# Designing a minibinder for a putative Paenibacillus pterin-4-alpha-carbinolamine dehydratase

The surface covered on this putative pterin-4-alpha-carbinolamine dehydratase lies near the start of its sequence: a helix, the loop leaving it, and the strand and turn that follow. A 94-residue minibinder lays its sheet across the helix and reaches the rest with its loops.

Target sequence: MAAANKLSYDQVAVKLAGLNGWNLRDERTIEKTYECRDFKTAIDFVRRVADVAESLKHHPFIKVDDRRVTMQLSTHDAGGLTDLDFTSAVQYDGVLPVA

Starting binder: SELKEKIEKLLKDVEKALKKLGLDVKLKAKFKSPNEISFFAVNLGKKFENENGRFFKLRLKNGIIVAILIDPEKVRVDAVIAKGEEILFPVSYQ

Structure prediction before any mutation:
Amino acid sequence: MAAANKLSYDQVAVKLAGLNGWNLRDERTIEKTYECRDFKTAIDFVRRVADVAESLKHHPFIKVDDRRVTMQLSTHDAGGLTDLDFTSAVQYDGVLPVA
Amino acid sequence: SELKEKIEKLLKDVEKALKKLGLDVKLKAKFKSPNEISFFAVNLGKKFENENGRFFKLRLKNGIIVAILIDPEKVRVDAVIAKGEEILFPVSYQ
Repeated sequence: MAAANKLSYDQVAVKLAGLNGWNLRDERTIEKTYECRDFKTAIDFVRRVADVAESLKHHPFIKVDDRRVTMQLSTHDAGGLTDLDFTSAVQYDGVLPVA
Repeated sequence: SELKEKIEKLLKDVEKALKKLGLDVKLKAKFKSPNEISFFAVNLGKKFENENGRFFKLRLKNGIIVAILIDPEKVRVDAVIAKGEEILFPVSYQ
């Protein structure tokens, strides 16, 4: 894993621009809400996200509200966002099947 | 306000940078309230995508993206013009 280097505002803007549905929650956190087909699908999605998070050794905040899954990413040790947050976001997006 | 002035200045610089890339885009901000801002490419009839008032994105032709970030607590505005992961023009003030 790369060292925890906090990204600049410019770097965050570029990486966010390359994602879909991820937004800046505050200066230190990006967030996305996934709309799943139903509650069971949402739980299955969270289980697969957990596998990815363990392999990356980097865990999101996860909230499940029925079929909606909200994830937040930040790197506490860096005091903000790092490449690992964006690598995580890309991989979590990849857990969902392409429509 | 200070944030409004920074935004208007930022948009002019973004327009200049886009013109250097051969893109004639006229940008405008609409301030519905102190906490509700929208951005438009008025000559293209397009609105920037946003969900929470802190990150705004506009996709242009040839894969070019304009992104705007707002930090109202620090009264800071930044923009970047990018293609893929390549920053073509960082437009940052303060």

At the outset, binder F55, L69 and V80 cover a nonpolar patch made of target A13, V14, L16, A17 and L24. Around it are target Y9, N23 and the acidic D10 and E27.

All structures and binding effects here come from computation, not experiment. Each variant is made from and compared with the template, meaning the best design up to that point. Residues belong to the binder unless marked as the target's.

## The target's helix face and E27 turn

If the binder is given F55L, it will likely bind the target worse. The F55 ring rests against target A13, L16 and A17, whereas the leucine variant cannot be placed reliably. A smaller side chain may leave this alanine-rich surface poorly covered. F55 stays.

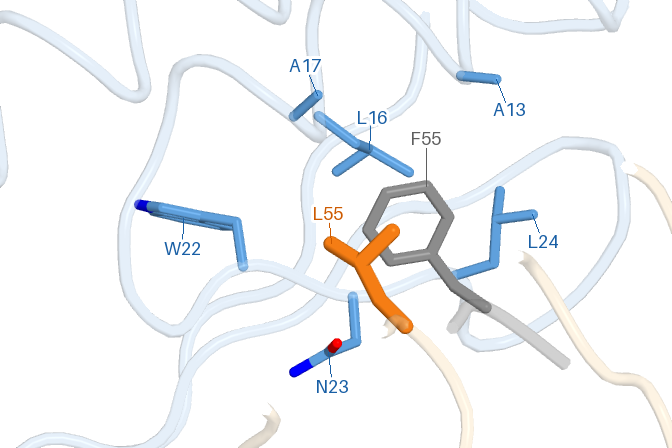
F55L beside target A13, L16, A17 and L24, with the old side chain in gray, the new one in orange and target residues in blue. Only one of the repeated predictions is pictured each time, with dashes for its possible hydrogen bonds; the text counts only contacts that most of the models share.

Introducing D71N is predicted to raise binding greatly. D71 holds a negative charge close to target E27, while asparagine, nearly the same shape but neutral, donates a hydrogen bond to it. Turning repulsion into attraction plausibly explains the gain, even though V80 loses contact with target V14. This variant becomes the template.

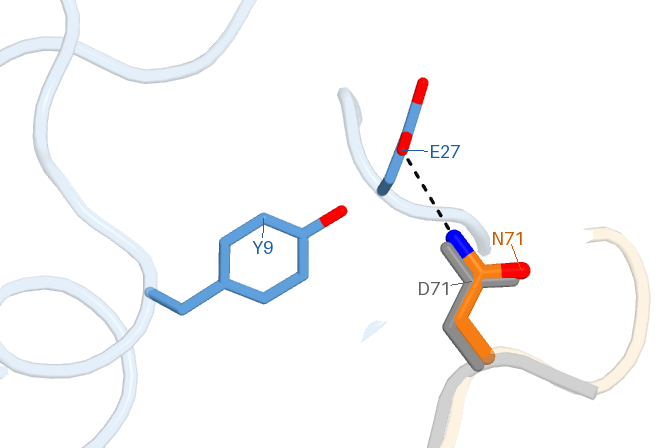
D71N with target Y9 and E27.

## The polar rim and the nonpolar center

Under E51K and P90L, predicted affinity goes down. K51 still lies against target N23 but lacks the glutamate's hydrogen bond, and R54 loses its hydrogen bond to the backbone of target R25. L90 meets target D10 more fully than proline does, and L69 reaches target Y9, but the added packing apparently fails to compensate. Neither mutation is kept.

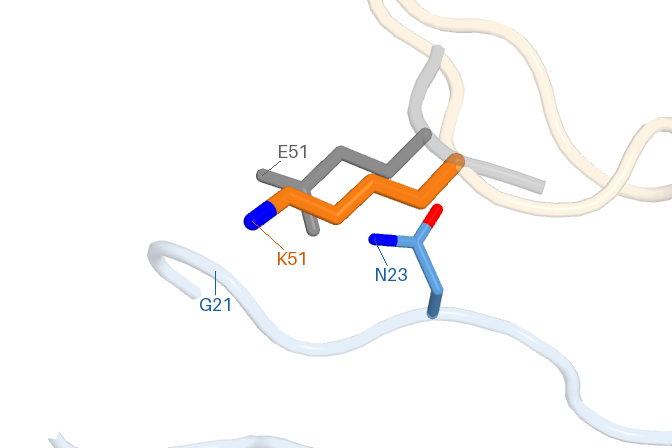
E51K with target G21 and N23.

F55Y with D78R, set against the template, comes out weaker in the prediction. Y55 hydrogen-bonds to the backbone of target A13 and A17 but leaves target L24. R78 replaces the repulsion from target D10 with a salt bridge. Other gains include a salt bridge from E85 to target K15, while R54 loses its backbone bond and positions 76 and 78 come off target Y9. Attractive new contacts need not add up to a better interface.

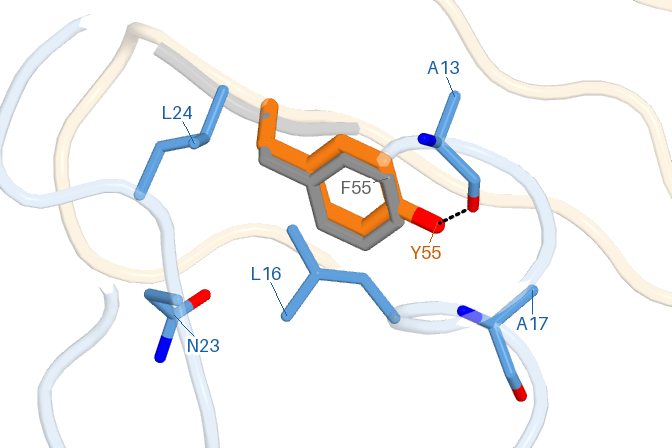
F55Y with target A13, L16, A17 and L24.

When F55V and L69R are introduced into the template, modelled binding is severely weakened. F55 and L69 both cover target A13 and L24, and without them no dependable arrangement of the complex emerges. Shrinking one side chain and putting a charge on the other probably spoils the nonpolar center, though their shares cannot be separated.

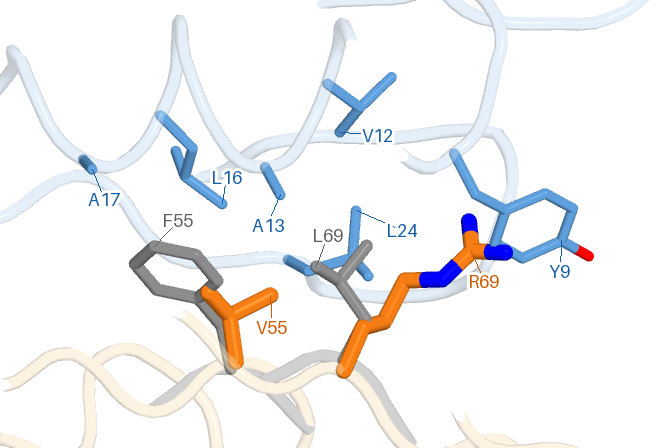
L69R and F55V laid onto the earlier design's pose, near target Y9, A13, L16, A17 and L24.

Following E51V and D78N, the complex is expected to be less stable. V51 touches target N23 without hydrogen-bonding to it. N78 removes the repulsion from target D10 but only grazes that residue and target Y9. R54 again loses its backbone bond, although R76 gains a salt bridge to target E27. Any benefit from neutralizing D78 may be hidden by these losses, and the template stands.

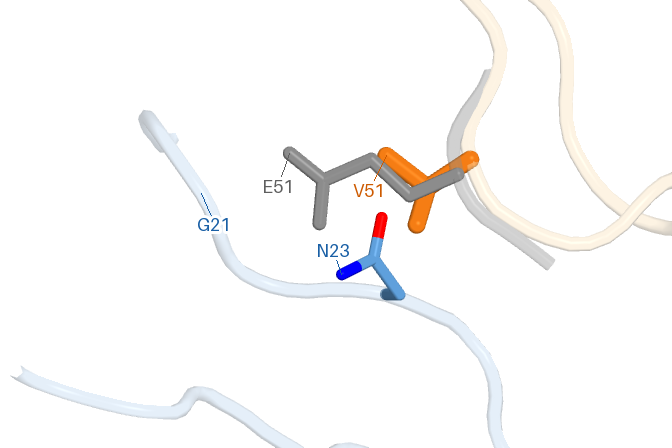
E51V with target G21 and N23.

## The backbone at the end of the target helix

Given K57R and K74L, the binder will likely bind far worse. K57 donates hydrogen bonds to the backbone of target A17 and L19, where the end of a helix typically leaves carbonyls available, and K74 forms a salt bridge with target E27. Leucine cannot make that bridge, and arginine may fit the backbone site poorly. The variant has no trustworthy placement to confirm either idea.

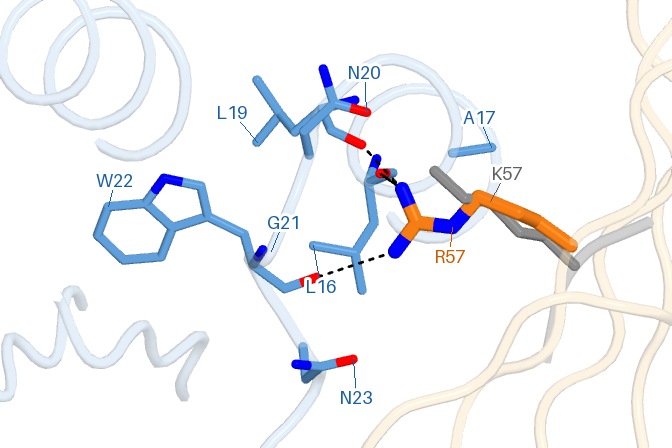
K57R with target A17, L19, N20 and their neighbors.

Introducing F55Y alone is predicted to lower binding. The tyrosine again bonds to the backbone of target A13 and A17 and gives up target L24, while V80 shifts from target D10 and A13 to target V14. Accommodating the hydroxyl seems to cost this template more in packing than the hydrogen bonds return.

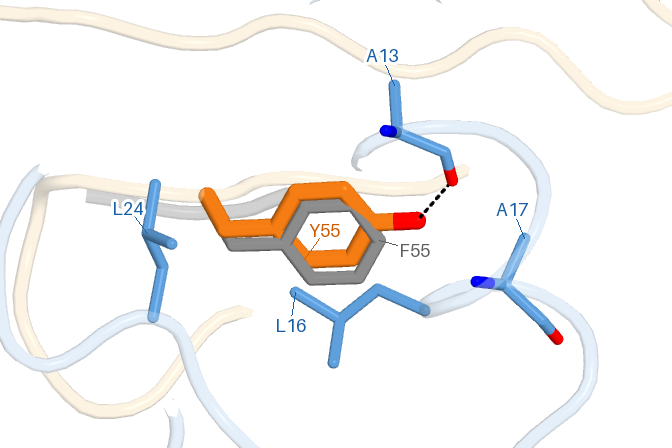
F55Y among target A13, L16, A17 and L24.

Under R59M, computed affinity drops. R59 only brushes target A17 and N20, and methionine makes no lasting contact. A positive charge may be useful near the helix's C-terminal end, but such light contacts do not really explain the result.

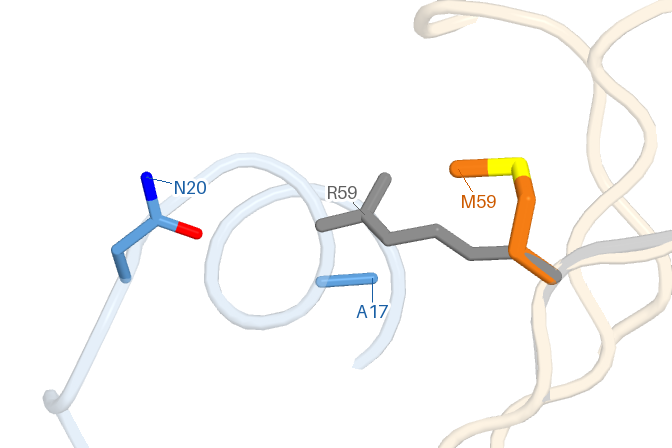
R59M with target A17 and N20.

F55Q plus R76M, compared with the template, is predicted to be much weaker. The pair removes both the aromatic ring at the center and the arginine lying against target Y9, and the variant finds no convincing position on the target. A polar amide probably suits the nonpolar patch badly, but R76M may contribute too.

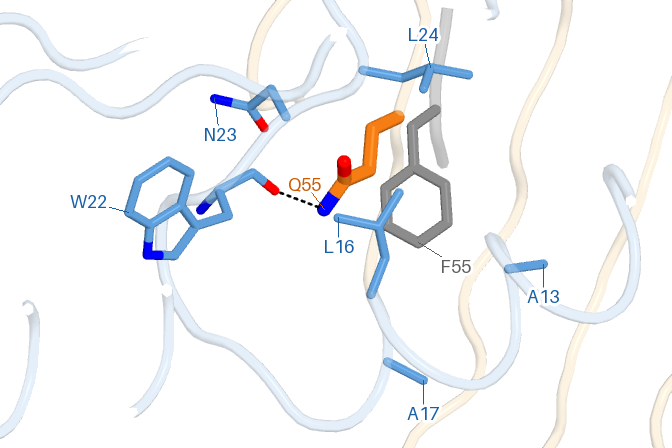
F55Q with target A13, L16, A17 and L24.

## Around target Y9, D10 and A13

When D78R alone goes into the template, modelled binding is weakened. The arginine keeps contact with target Y9 and forms a salt bridge with target D10, and A82 reaches target V14. However, R76 comes off target Y9 and R54 loses its bond to target R25. An exposed salt bridge often earns little, and a second arginine beside R76 may unsettle its neighbor.

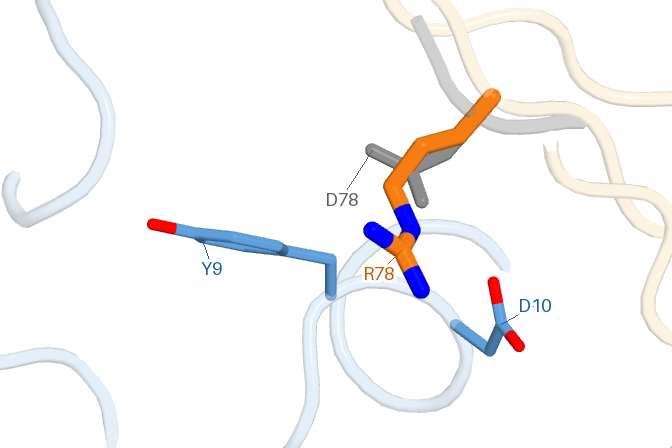
D78R with target Y9 and D10.

Following N50G and P90S, the complex is predicted to be more stable. Position 50 has no persistent target contact before or after, and serine skims target D10 just as proline does. The differences appear elsewhere: A67 meets target A13 and L69 meets target Y9, while E51 loses its hydrogen bond to target N23. Both mutations allow more backbone freedom, which might let the sheet settle closer, but neither can be credited individually. They join D71N in the template.

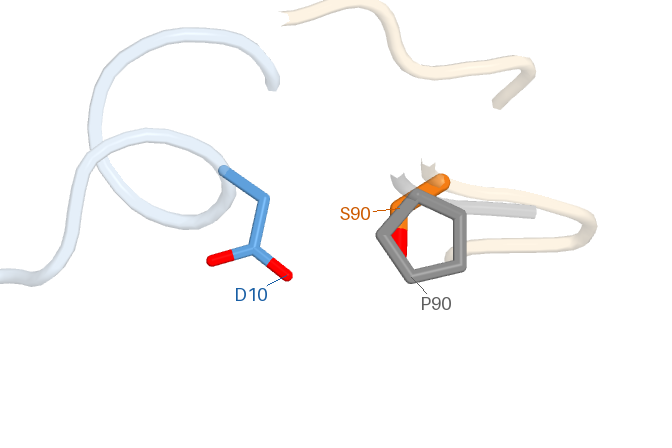
P90S beside target D10.

If this template receives D78S and V80F, it will likely bind much worse. S78 keeps contact with target Y9, and F80 adds that residue to valine's partners, target D10 and A13. Despite some gains at the rim, N71 loses a hydrogen bond to target Y9, A67 leaves target A13 and R54 leaves target D26. One reading is that the bulky ring props the sheet away from the helix.

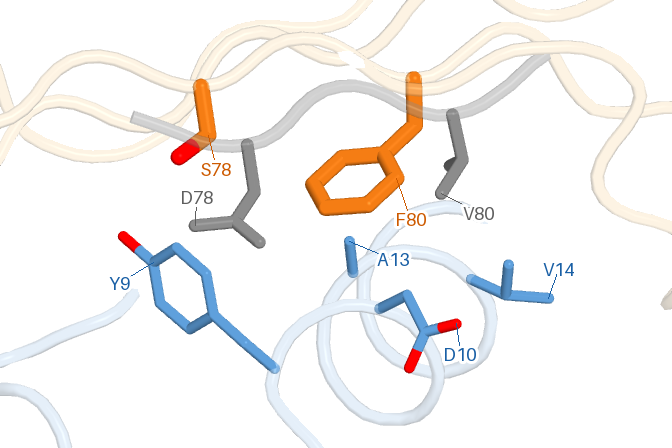
V80F and D78S with target Y9, D10, A13 and V14.

Introducing F55Y into the present template should leave predicted binding about the same. Tyrosine makes its familiar trade of target L24 for backbone hydrogen bonds. This time R59 also bonds to the backbone of target A17, while A67 loses target A13. The cost of the hydroxyl thus appears to depend on the surrounding sequence. With nothing gained, F55 stays.

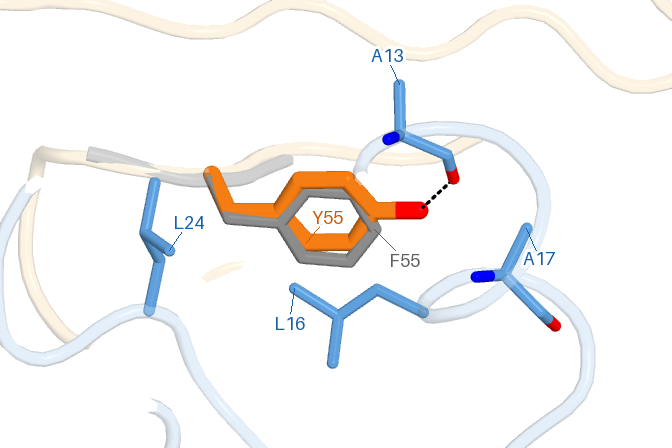
F55Y against target A13, L16, A17 and L24.

Under L69W, predicted affinity falls sharply. Leucine touches target Y9, A13 and L24, whereas tryptophan exchanges target A13 for V12. A67 also loses target A13, and R54 loses target D26. Since both side chains are hydrophobic, size and shape are the likely problem: the indole seems too large to sit here without displacing its neighbors.

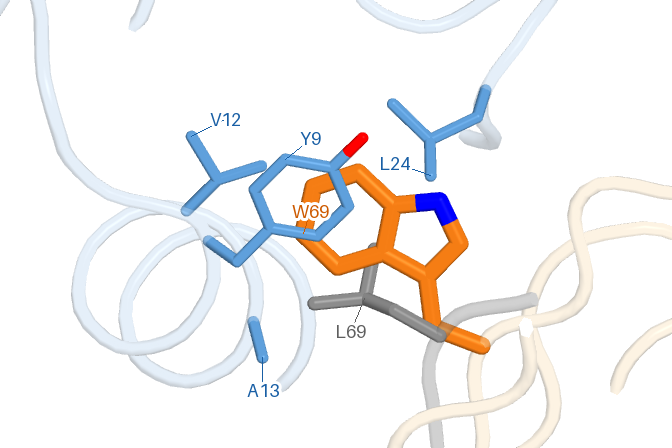
L69W with target Y9, V12, A13 and L24.

F31V with D78R, against the template, is computed to be equivalent. Position 31 has no regular contact with the target. R78 again pairs with target D10 and A82 reaches target V14, but the K74 bridge to target E27, the N71 bond to target Y9 and the R54 contact with target D26 disappear. Gains and losses may cancel. The milder outcome than for D78R alone could reflect either F31V or the changed template. Neither mutation is kept.

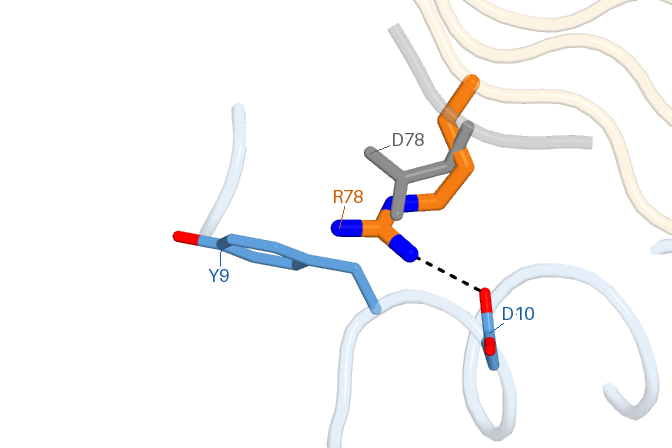
D78R next to target Y9 and D10.

## Outlying positions and the target strand

When F31V and F40E are introduced, modelled binding is essentially unchanged. Neither position engages the target consistently, which may explain the tolerance. The F55 backbone gains a hydrogen bond to target N23, while N52 loses its bond to the backbone of target L24 and A67 slips off target A13. The template stays as it is.

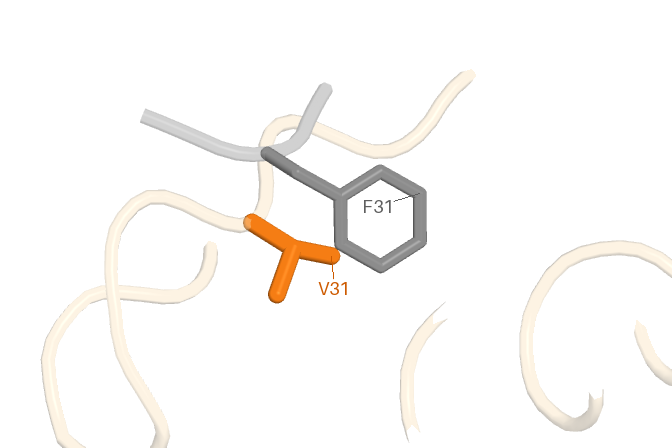
F31V, with no target residue near enough to draw.

Following N52L and I65V, the complex is expected to be more stable. L52 gives up the hydrogen bond to the backbone of target L24 and instead lies across target N23, R25 and E31. Polar side chains like these have carbon stems that a leucine can cover. The E51 backbone gains a bond to target N23, F55 loses target A13, and position 65 remains in marginal contact with target A17. The contacts point toward N52L as the cause, but it is not tested alone. Both mutations are kept.

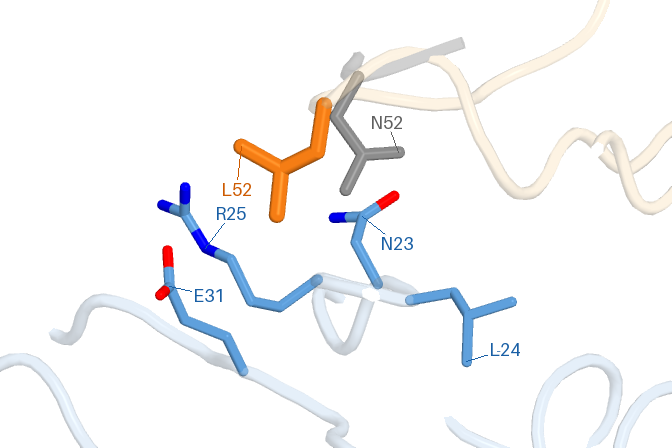
N52L with target N23, L24, R25 and E31.

## The whole interface

The best design overall carries N50G, N52L, I65V, D71N and P90S. It is predicted to bind far better than the starting binder, and its interface is modelled with confidence.

Final binder: SELKEKIEKLLKDVEKALKKLGLDVKLKAKFKSPNEISFFAVNLGKKFEGELGRFFKLRLKNGIVVAILINPEKVRVDAVIAKGEEILFSVSYQ

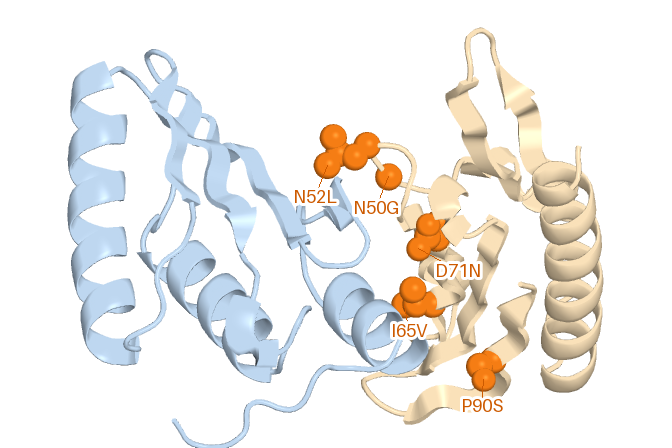
The final complex, with the target in pale blue, the binder in pale orange and side chains that differ from the start as orange spheres.

The predictions favor a closely fitted nonpolar center over the target helix: phenylalanine at 55 on target L16 and A17, leucine at 69 and valine at 80 on target A13, and isoleucine at 87 on target V14. Tyrosine at 55 is neutral at best. Variants with a nonaromatic residue at 55, tryptophan or arginine at 69, or phenylalanine at 80 all fare worse, though several carry a second mutation.

At the rim, they favor a neutral hydrogen-bonding side chain at 71 facing target E27 and Y9, the clearest single gain, so avoid an acid there. They also favor keeping the basic R54, K57 and R59 on the target's exposed backbone, K74 beside target E27, and R76 against target Y9. Leucine at 52 and the more flexible G50 and S90 are favored as members of the pairs tested. Arginine at 78 brings no net predicted gain despite its salt bridge to target D10, so avoid adding a contact at the expense of those already holding the rim.